# A minibinder against a Myxococcota Roadblock/LAMTOR2 protein

The site on this Roadblock/LAMTOR2 domain-containing protein from Myxococcota posed a mixed chemical problem. A binder had to cover exposed aliphatic and aromatic side chains, satisfy open backbone hydrogen-bonding groups and accommodate the charges scattered among them.

Target sequence: METQQIEKRPLRLPPLPRPGKPLYERRRNRFQDTKSALIAAFDGAVSRGELDLVVVADESGFVVSQSTTDLDLTMLAAVTPLVGRGRARATVKRDGQERGLSVKAIEVLGETLYVACLGGKFGSRERELATSASAAKRILLS

Starting minibinder, 66 residues: MARIELQGGDEIIVSPEAARETKRMVDRKARDNPEFAEALGRDAEAREYGFMHYLRRIFRLHFPRR

Here is the predicted structure of the unmutated complex.
Amino acid sequence: METQQIEKRPLRLPPLPRPGKPLYERRRNRFQDTKSALIAAFDGAVSRGELDLVVVADESGFVVSQSTTDLDLTMLAAVTPLVGRGRARATVKRDGQERGLSVKAIEVLGETLYVACLGGKFGSRERELATSASAAKRILLS
Amino acid sequence: MARIELQGGDEIIVSPEAARETKRMVDRKARDNPEFAEALGRDAEAREYGFMHYLRRIFRLHFPRR
């Protein structure tokens, strides 16, 4: 993000063009399209599976993408790779009820990502986990 | 079992060892990534940081998009 104002020139200098502007804008638009596609795919999974959310985290626990949600994802994204590697089991207590968490690892461009689905019935959650993992891989590789 | 309290009153239920490792991961992220640390508590900014951080690492900004 550039917030710098261009300094006024004393005399007769043409405005300097911004280097790389068309490529920068195309790359930024592509990233926003990718983000929107992932959110849309995961919102579909939430609706079909009656899930609480879908989240994708990397090995360090950063949120890569997620369904639309008000849930605080900082700790959930951090626990997700532990569950995906088989080092933990986790549930989330919401509204007095424990909700199951299912996690699947995918490989994208040499990096491992962890797709997590929270809530819903086990069968529906596992089905939507597989669907979401496939969609995440497809969208991120497109 | 241990409980990791989330904003809004929800809780993650895990073993005590998993709870400690989860907290270490978040602390490490904040220590190693000052922009992420600044965004903690502002959920939309933290999510945007995570998405861009991942994309920059994986695609290395110098790779052409297909």

All structures and effects on binding were computed, and none was checked by experiment. Each design made one replacement in the baseline, meaning the best design up to that point.

## The acidic loop and the edge of the interface

Changing binder arginine 47 to alanine left predicted affinity level with the baseline. The arginine, in helix 3, had rested against target Gln66 and Leu73 and hydrogen-bonded to the backbone of Thr69 and Leu71. Alanine only grazed target Val63 and Gln66. New contacts from binder Leu6 to target Asp72 and Leu76 may have offset the loss. Arg47 was kept.

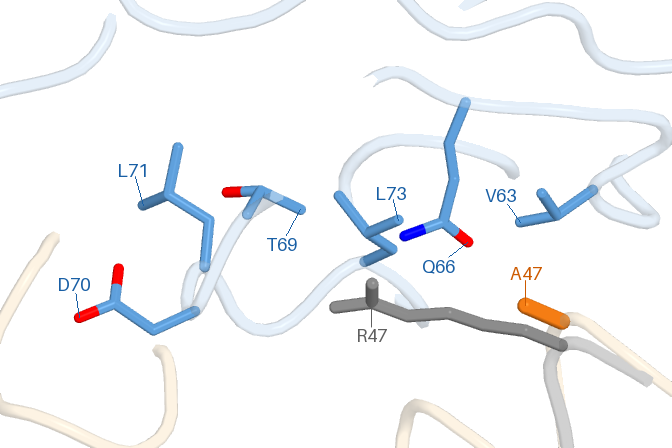
Arginine 47 (gray) to alanine (orange), with target residues including Gln66, Thr69, Leu71 and Leu73 in blue. Here and below, any dashes link polar atoms that lie close in one sampled model; some don't hold up in repeat predictions, and the text doesn't count them.

With binder aspartate 43 changed to proline, the modelled hold on the target tightened. The aspartate, also in helix 3, had placed its negative charge near target Asp72. Proline instead lay against target Leu71 and Asp72, and binder Gln7 also reached Leu71, although binder Arg47 lost contact with target Leu73. Relief of charge repulsion probably contributed, as may the fit of the ring. This design became the baseline.

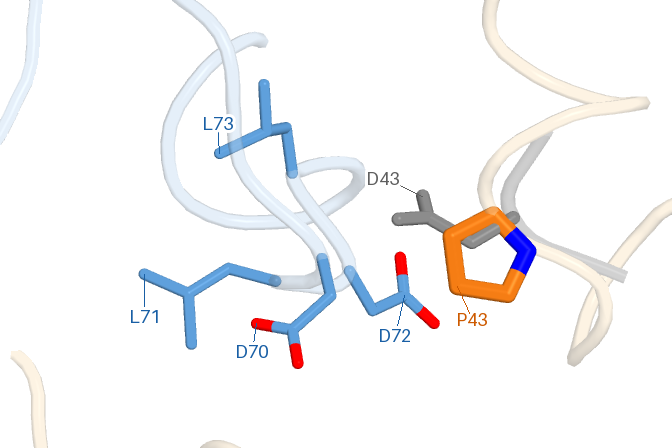
Aspartate 43 to proline, beside target Leu71 and Asp72.

No effect on affinity was expected from changing binder glutamine 7 to valine. From strand 1, glutamine had touched target Leu71 and hydrogen-bonded to the Asp72 backbone, while valine made no lasting contact. That bond seemed to be worth little, perhaps because water could replace it. Gln7 stayed.

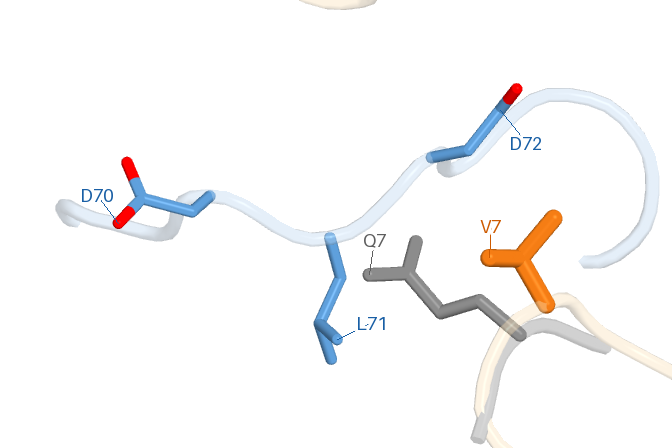
Glutamine 7 to valine, near target Asp70, Leu71 and Asp72.

The design changing binder asparagine 33 to aspartate was predicted to bind less tightly than the baseline. This loop asparagine had leaned on target Phe62, which aspartate hardly reached. The two side chains are similar in size, so the likely cost was a negative charge beside a nonpolar ring. Binder Ile13 gained contact with target Lys93, but the replacement was dropped.

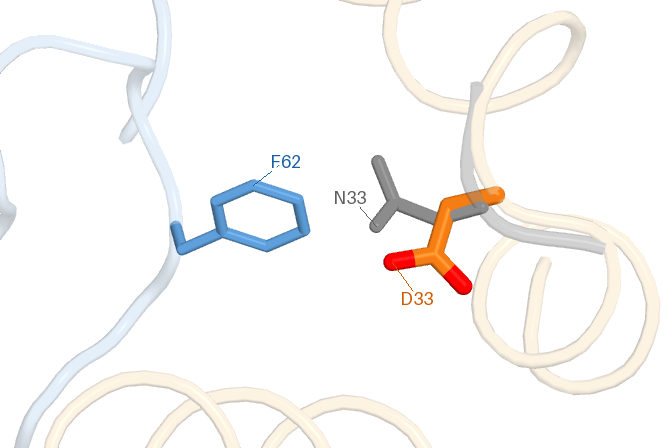
Asparagine 33 to aspartate, with target Phe62.

When binder glutamine 7 was changed to tyrosine, computed affinity fell. Tyrosine gave up the target Leu71 contact and the backbone hydrogen bond, only brushing Asp72, while elsewhere binder His62 met target Leu109. Valine had lost the same interactions without penalty, which suggested that the bulky ring itself suited this position poorly. Gln7 was again retained.

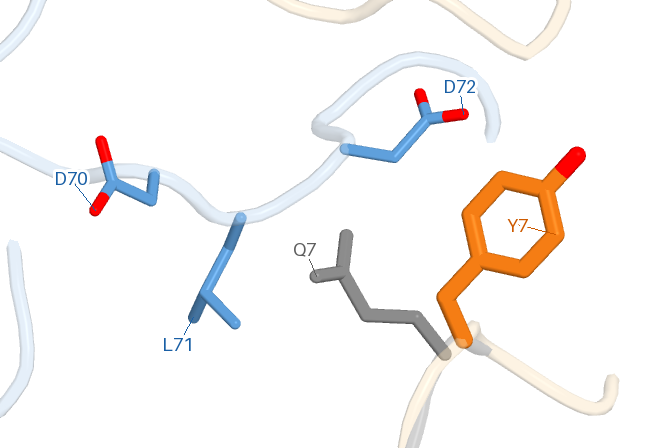
Glutamine 7 to tyrosine, near target Asp70, Leu71 and Asp72.

## The salt bridges and the hydrophobic face

With binder arginine 57 changed to lysine, the predicted grip held steady. Both helix 3 residues formed salt bridges with target Asp58 and Glu111, and lysine also lay along Glu111. Binder Ile13 picked up target Lys93 as well. Either positive side chain apparently served this acidic pair, and the baseline kept arginine.

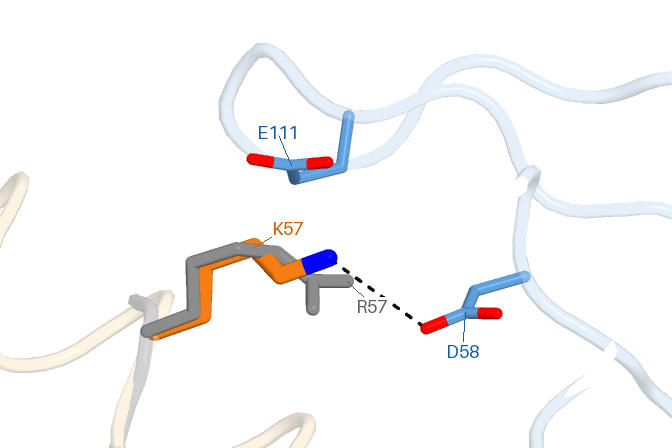
Arginine 57 to lysine, with target Asp58 and Glu111.

Changing binder methionine 25 to tryptophan was strongly detrimental to predicted affinity. From helix 1, methionine had fitted against target Ser60, Ala78 and Leu82, whereas tryptophan kept only a faint contact with Ser60. Binder Val26, Lys29 and Ile58 also lost their respective contacts with target Thr74, Gly61 and Glu111. The rigid indole probably could not fit where the flexible methionine had, disturbing the wider interface. Met25 stayed.

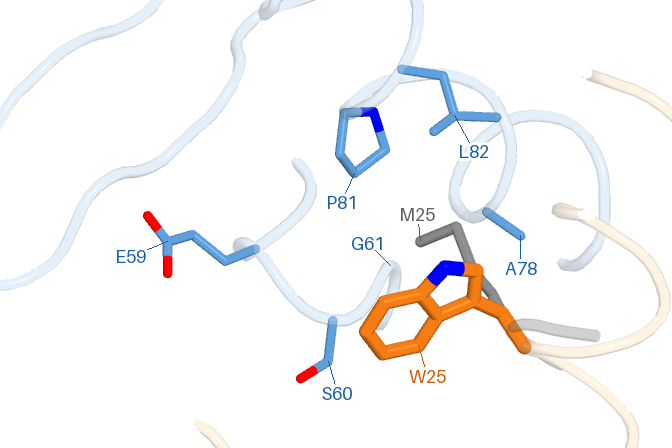
Methionine 25 to tryptophan, with target Ser60, Ala78 and Leu82.

The design changing binder methionine 52 to leucine was expected to bind about as well as the baseline. This helix 3 methionine had only skimmed target Phe31, and leucine found no consistent partner, so there seemed little to lose. The replacement was not carried forward.

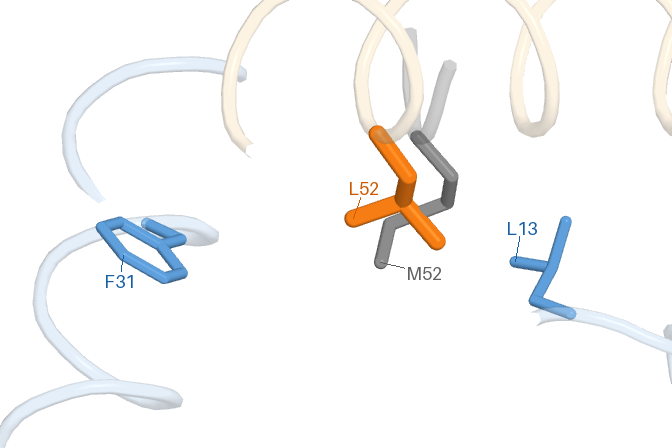
Methionine 52 to leucine, with target Leu13 and Phe31.

For binder isoleucine 12 to alanine, predicted affinity fell sharply. The isoleucine, in strand 2, had nestled against target Met75 and Leu76. With alanine the binder could not be placed reliably, so no new contacts could be described. Binder Glu11 and Ile13 had paired with the backbone of target Lys93 and Thr91, and the large hydrophobic residue between them plausibly anchored that pairing. Ile12 was retained.

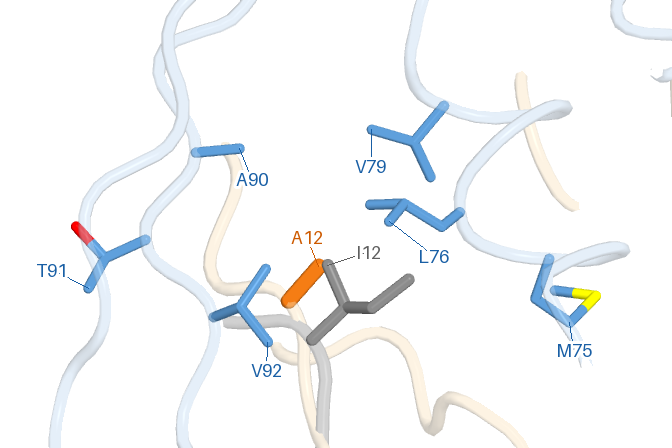
Isoleucine 12 to alanine, with target Met75, Leu76 and Val79.

## Helix 3 and the target's exposed phenylalanines

With binder histidine 62 changed to proline, the modelled hold was essentially unchanged. At the end of helix 3, a marginal contact with target Leu109 gave way to an equally marginal one with Arg27. Binder Tyr54 gained target Glu111, and binder Leu61 gained Arg27. Proline often breaks helices, but may have had little to disrupt this near the end. His62 stayed.

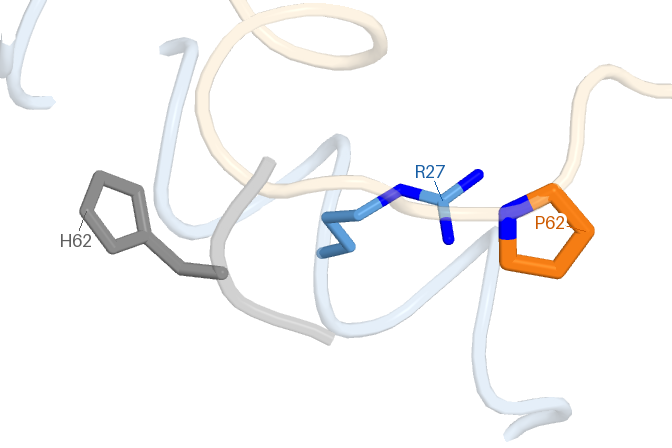
Histidine 62 to proline near target Arg27, with the old binder superimposed on the new pose.

The predicted effect of changing binder tyrosine 49 to phenylalanine was beneficial. Both rings sat against target Phe62. Farther along helix 3, binder His62 gained contact with target Leu109 and binder Ile58 lost target Glu111. These contacts did not clearly explain the gain, though removing the hydroxyl may have lowered the cost of burying the ring. This design became the baseline, carrying Pro43 and Phe49.

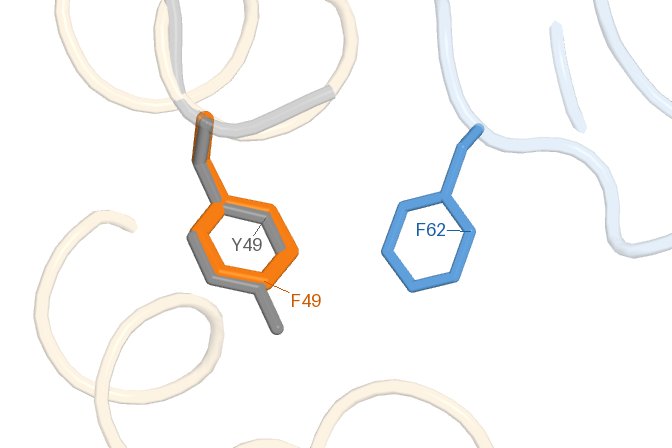
Tyrosine 49 to phenylalanine, beside target Phe62.

The design changing binder phenylalanine 59 to isoleucine was predicted to bind as tightly as the baseline. Both helix 3 side chains met target Phe31, and binder Tyr54 added a contact with target Leu140. A hydrophobic group appeared sufficient here, aromatic or not. Phe59 was kept.

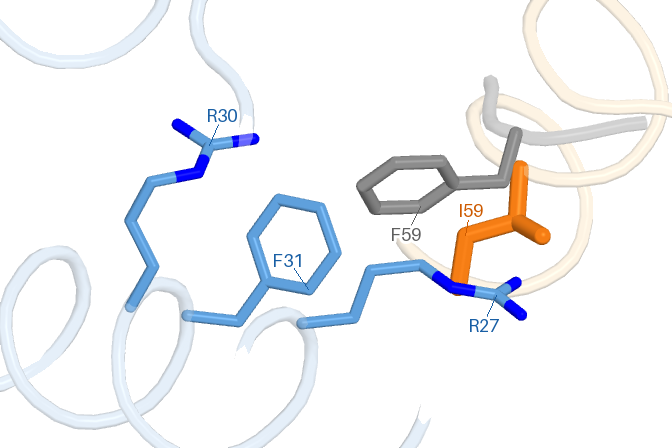
Phenylalanine 59 to isoleucine, with target Arg27, Arg30 and Phe31.

For binder phenylalanine 49 to isoleucine, computed affinity dropped. Isoleucine no longer engaged target Phe62, although binder Asn33 now touched that ring, and binder His62 lost a hydrogen bond to the target Leu109 backbone. Tyrosine and phenylalanine had both reached Phe62, so position 49 seemed to need the length and flat face of a ring. Phe49 remained.

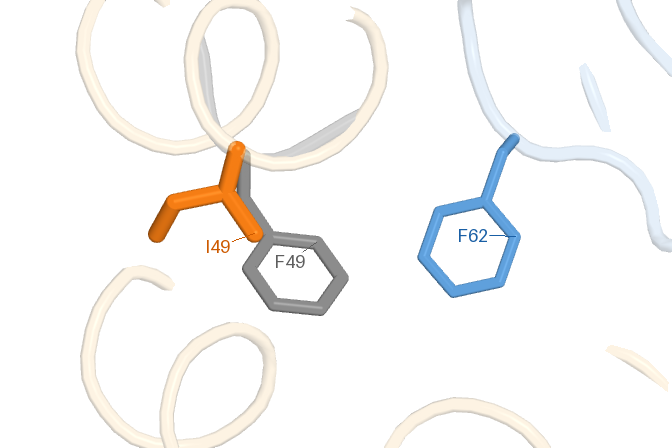
Phenylalanine 49 to isoleucine, with target Phe62.

Once binder alanine 46 was changed to valine, the predicted hold tightened. This helix 3 alanine had made no persistent contact, while valine lightly touched target Val63 and Thr74. Binder Tyr54 gained target Leu140, but binder Arg47 lost Val63 and binder His62 lost its bond to the target Leu109 backbone. Valine may have partly filled a gap, though such light contacts left the cause uncertain. Val46 joined the baseline.

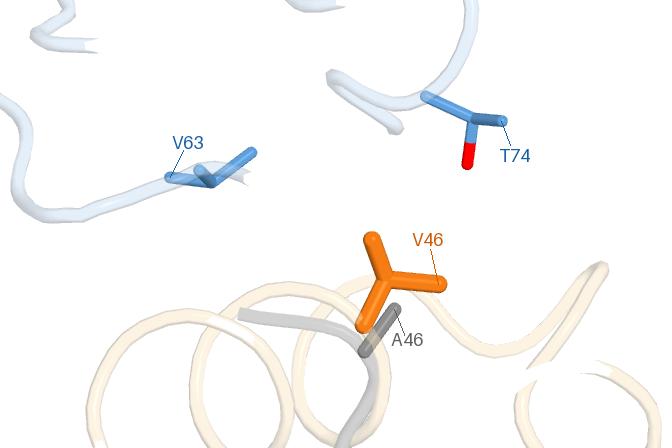
Alanine 46 to valine, with target Val63 and Thr74.

No change in affinity was predicted for binder lysine 29 to methionine. In helix 1, methionine preserved the contacts with target Gly61 and Phe62 but lost the hydrogen bond to the Gly61 backbone, and binder Met25 lost target Ser60. The lysine's hydrocarbon stem therefore seemed more useful than its charged tip. Lys29 stayed.

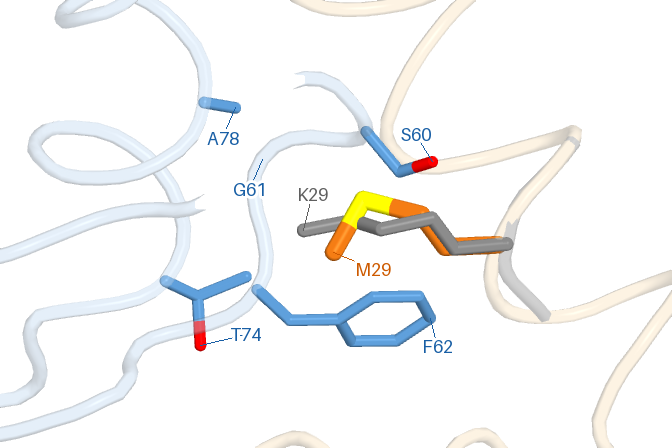
Lysine 29 to methionine, with target Ser60, Gly61 and Phe62.

The design changing binder phenylalanine 51 to tryptophan was expected to match the baseline in affinity. Both helix 3 residues touched target Phe31 and Lys35 and made a main-chain hydrogen bond with Val63. Tryptophan also reached target Thr34, Leu38, Val64 and Leu140. The contacts did not explain why this wider footprint brought no benefit. Phe51 was retained.

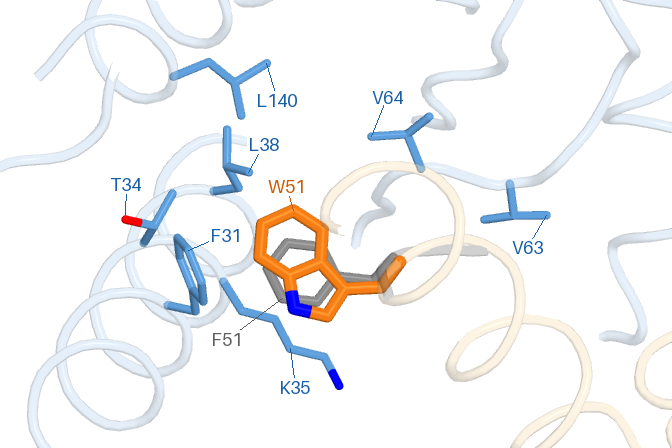
Phenylalanine 51 to tryptophan, among target Phe31, Thr34, Lys35, Leu38, Val63, Val64 and Leu140.

## The interface as a whole

The best design combined aspartate 43 to proline, tyrosine 49 to phenylalanine and alanine 46 to valine. It was predicted to bind far better than the starting minibinder, and its interface was modelled with confidence.

Final sequence: MARIELQGGDEIIVSPEAARETKRMVDRKARDNPEFAEALGRPAEVREFGFMHYLRRIFRLHFPRR

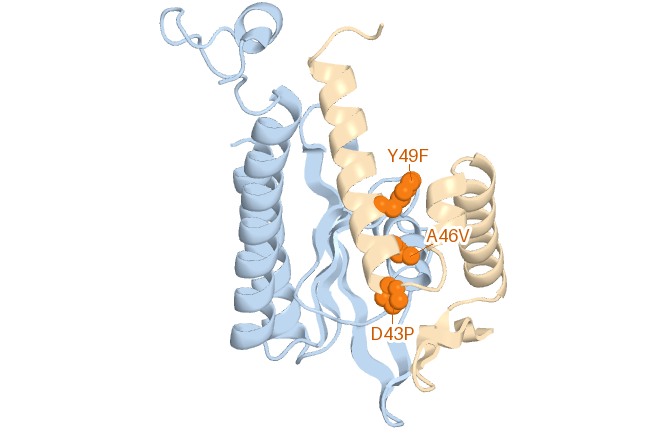
The final complex, with the target in pale blue, the binder in pale orange and the replaced side chains as orange spheres.

The predictions favored a binder built on well-fitted hydrophobic side chains. The clearest needs were a large aliphatic residue at binder position 12 against target Met75 and Leu76, and a flexible one at position 25 against target Ala78 and Leu82. Binder position 49 did best with a plain aromatic ring against target Phe62, position 43 with an uncharged proline beside target Asp72, and position 46 with valine rather than alanine.

Other binder positions allowed more freedom: either positive residue at 57, either tested hydrophobic residue at 59, either large ring at 51, and a long chain at 29. The side-chain hydrogen bonds from positions 7, 29 and 47 appeared individually dispensable. The predictions argued against aspartate at 33 or 43, bulky rings at 7 or 25, a small residue at 12, and loss of the ring at 49.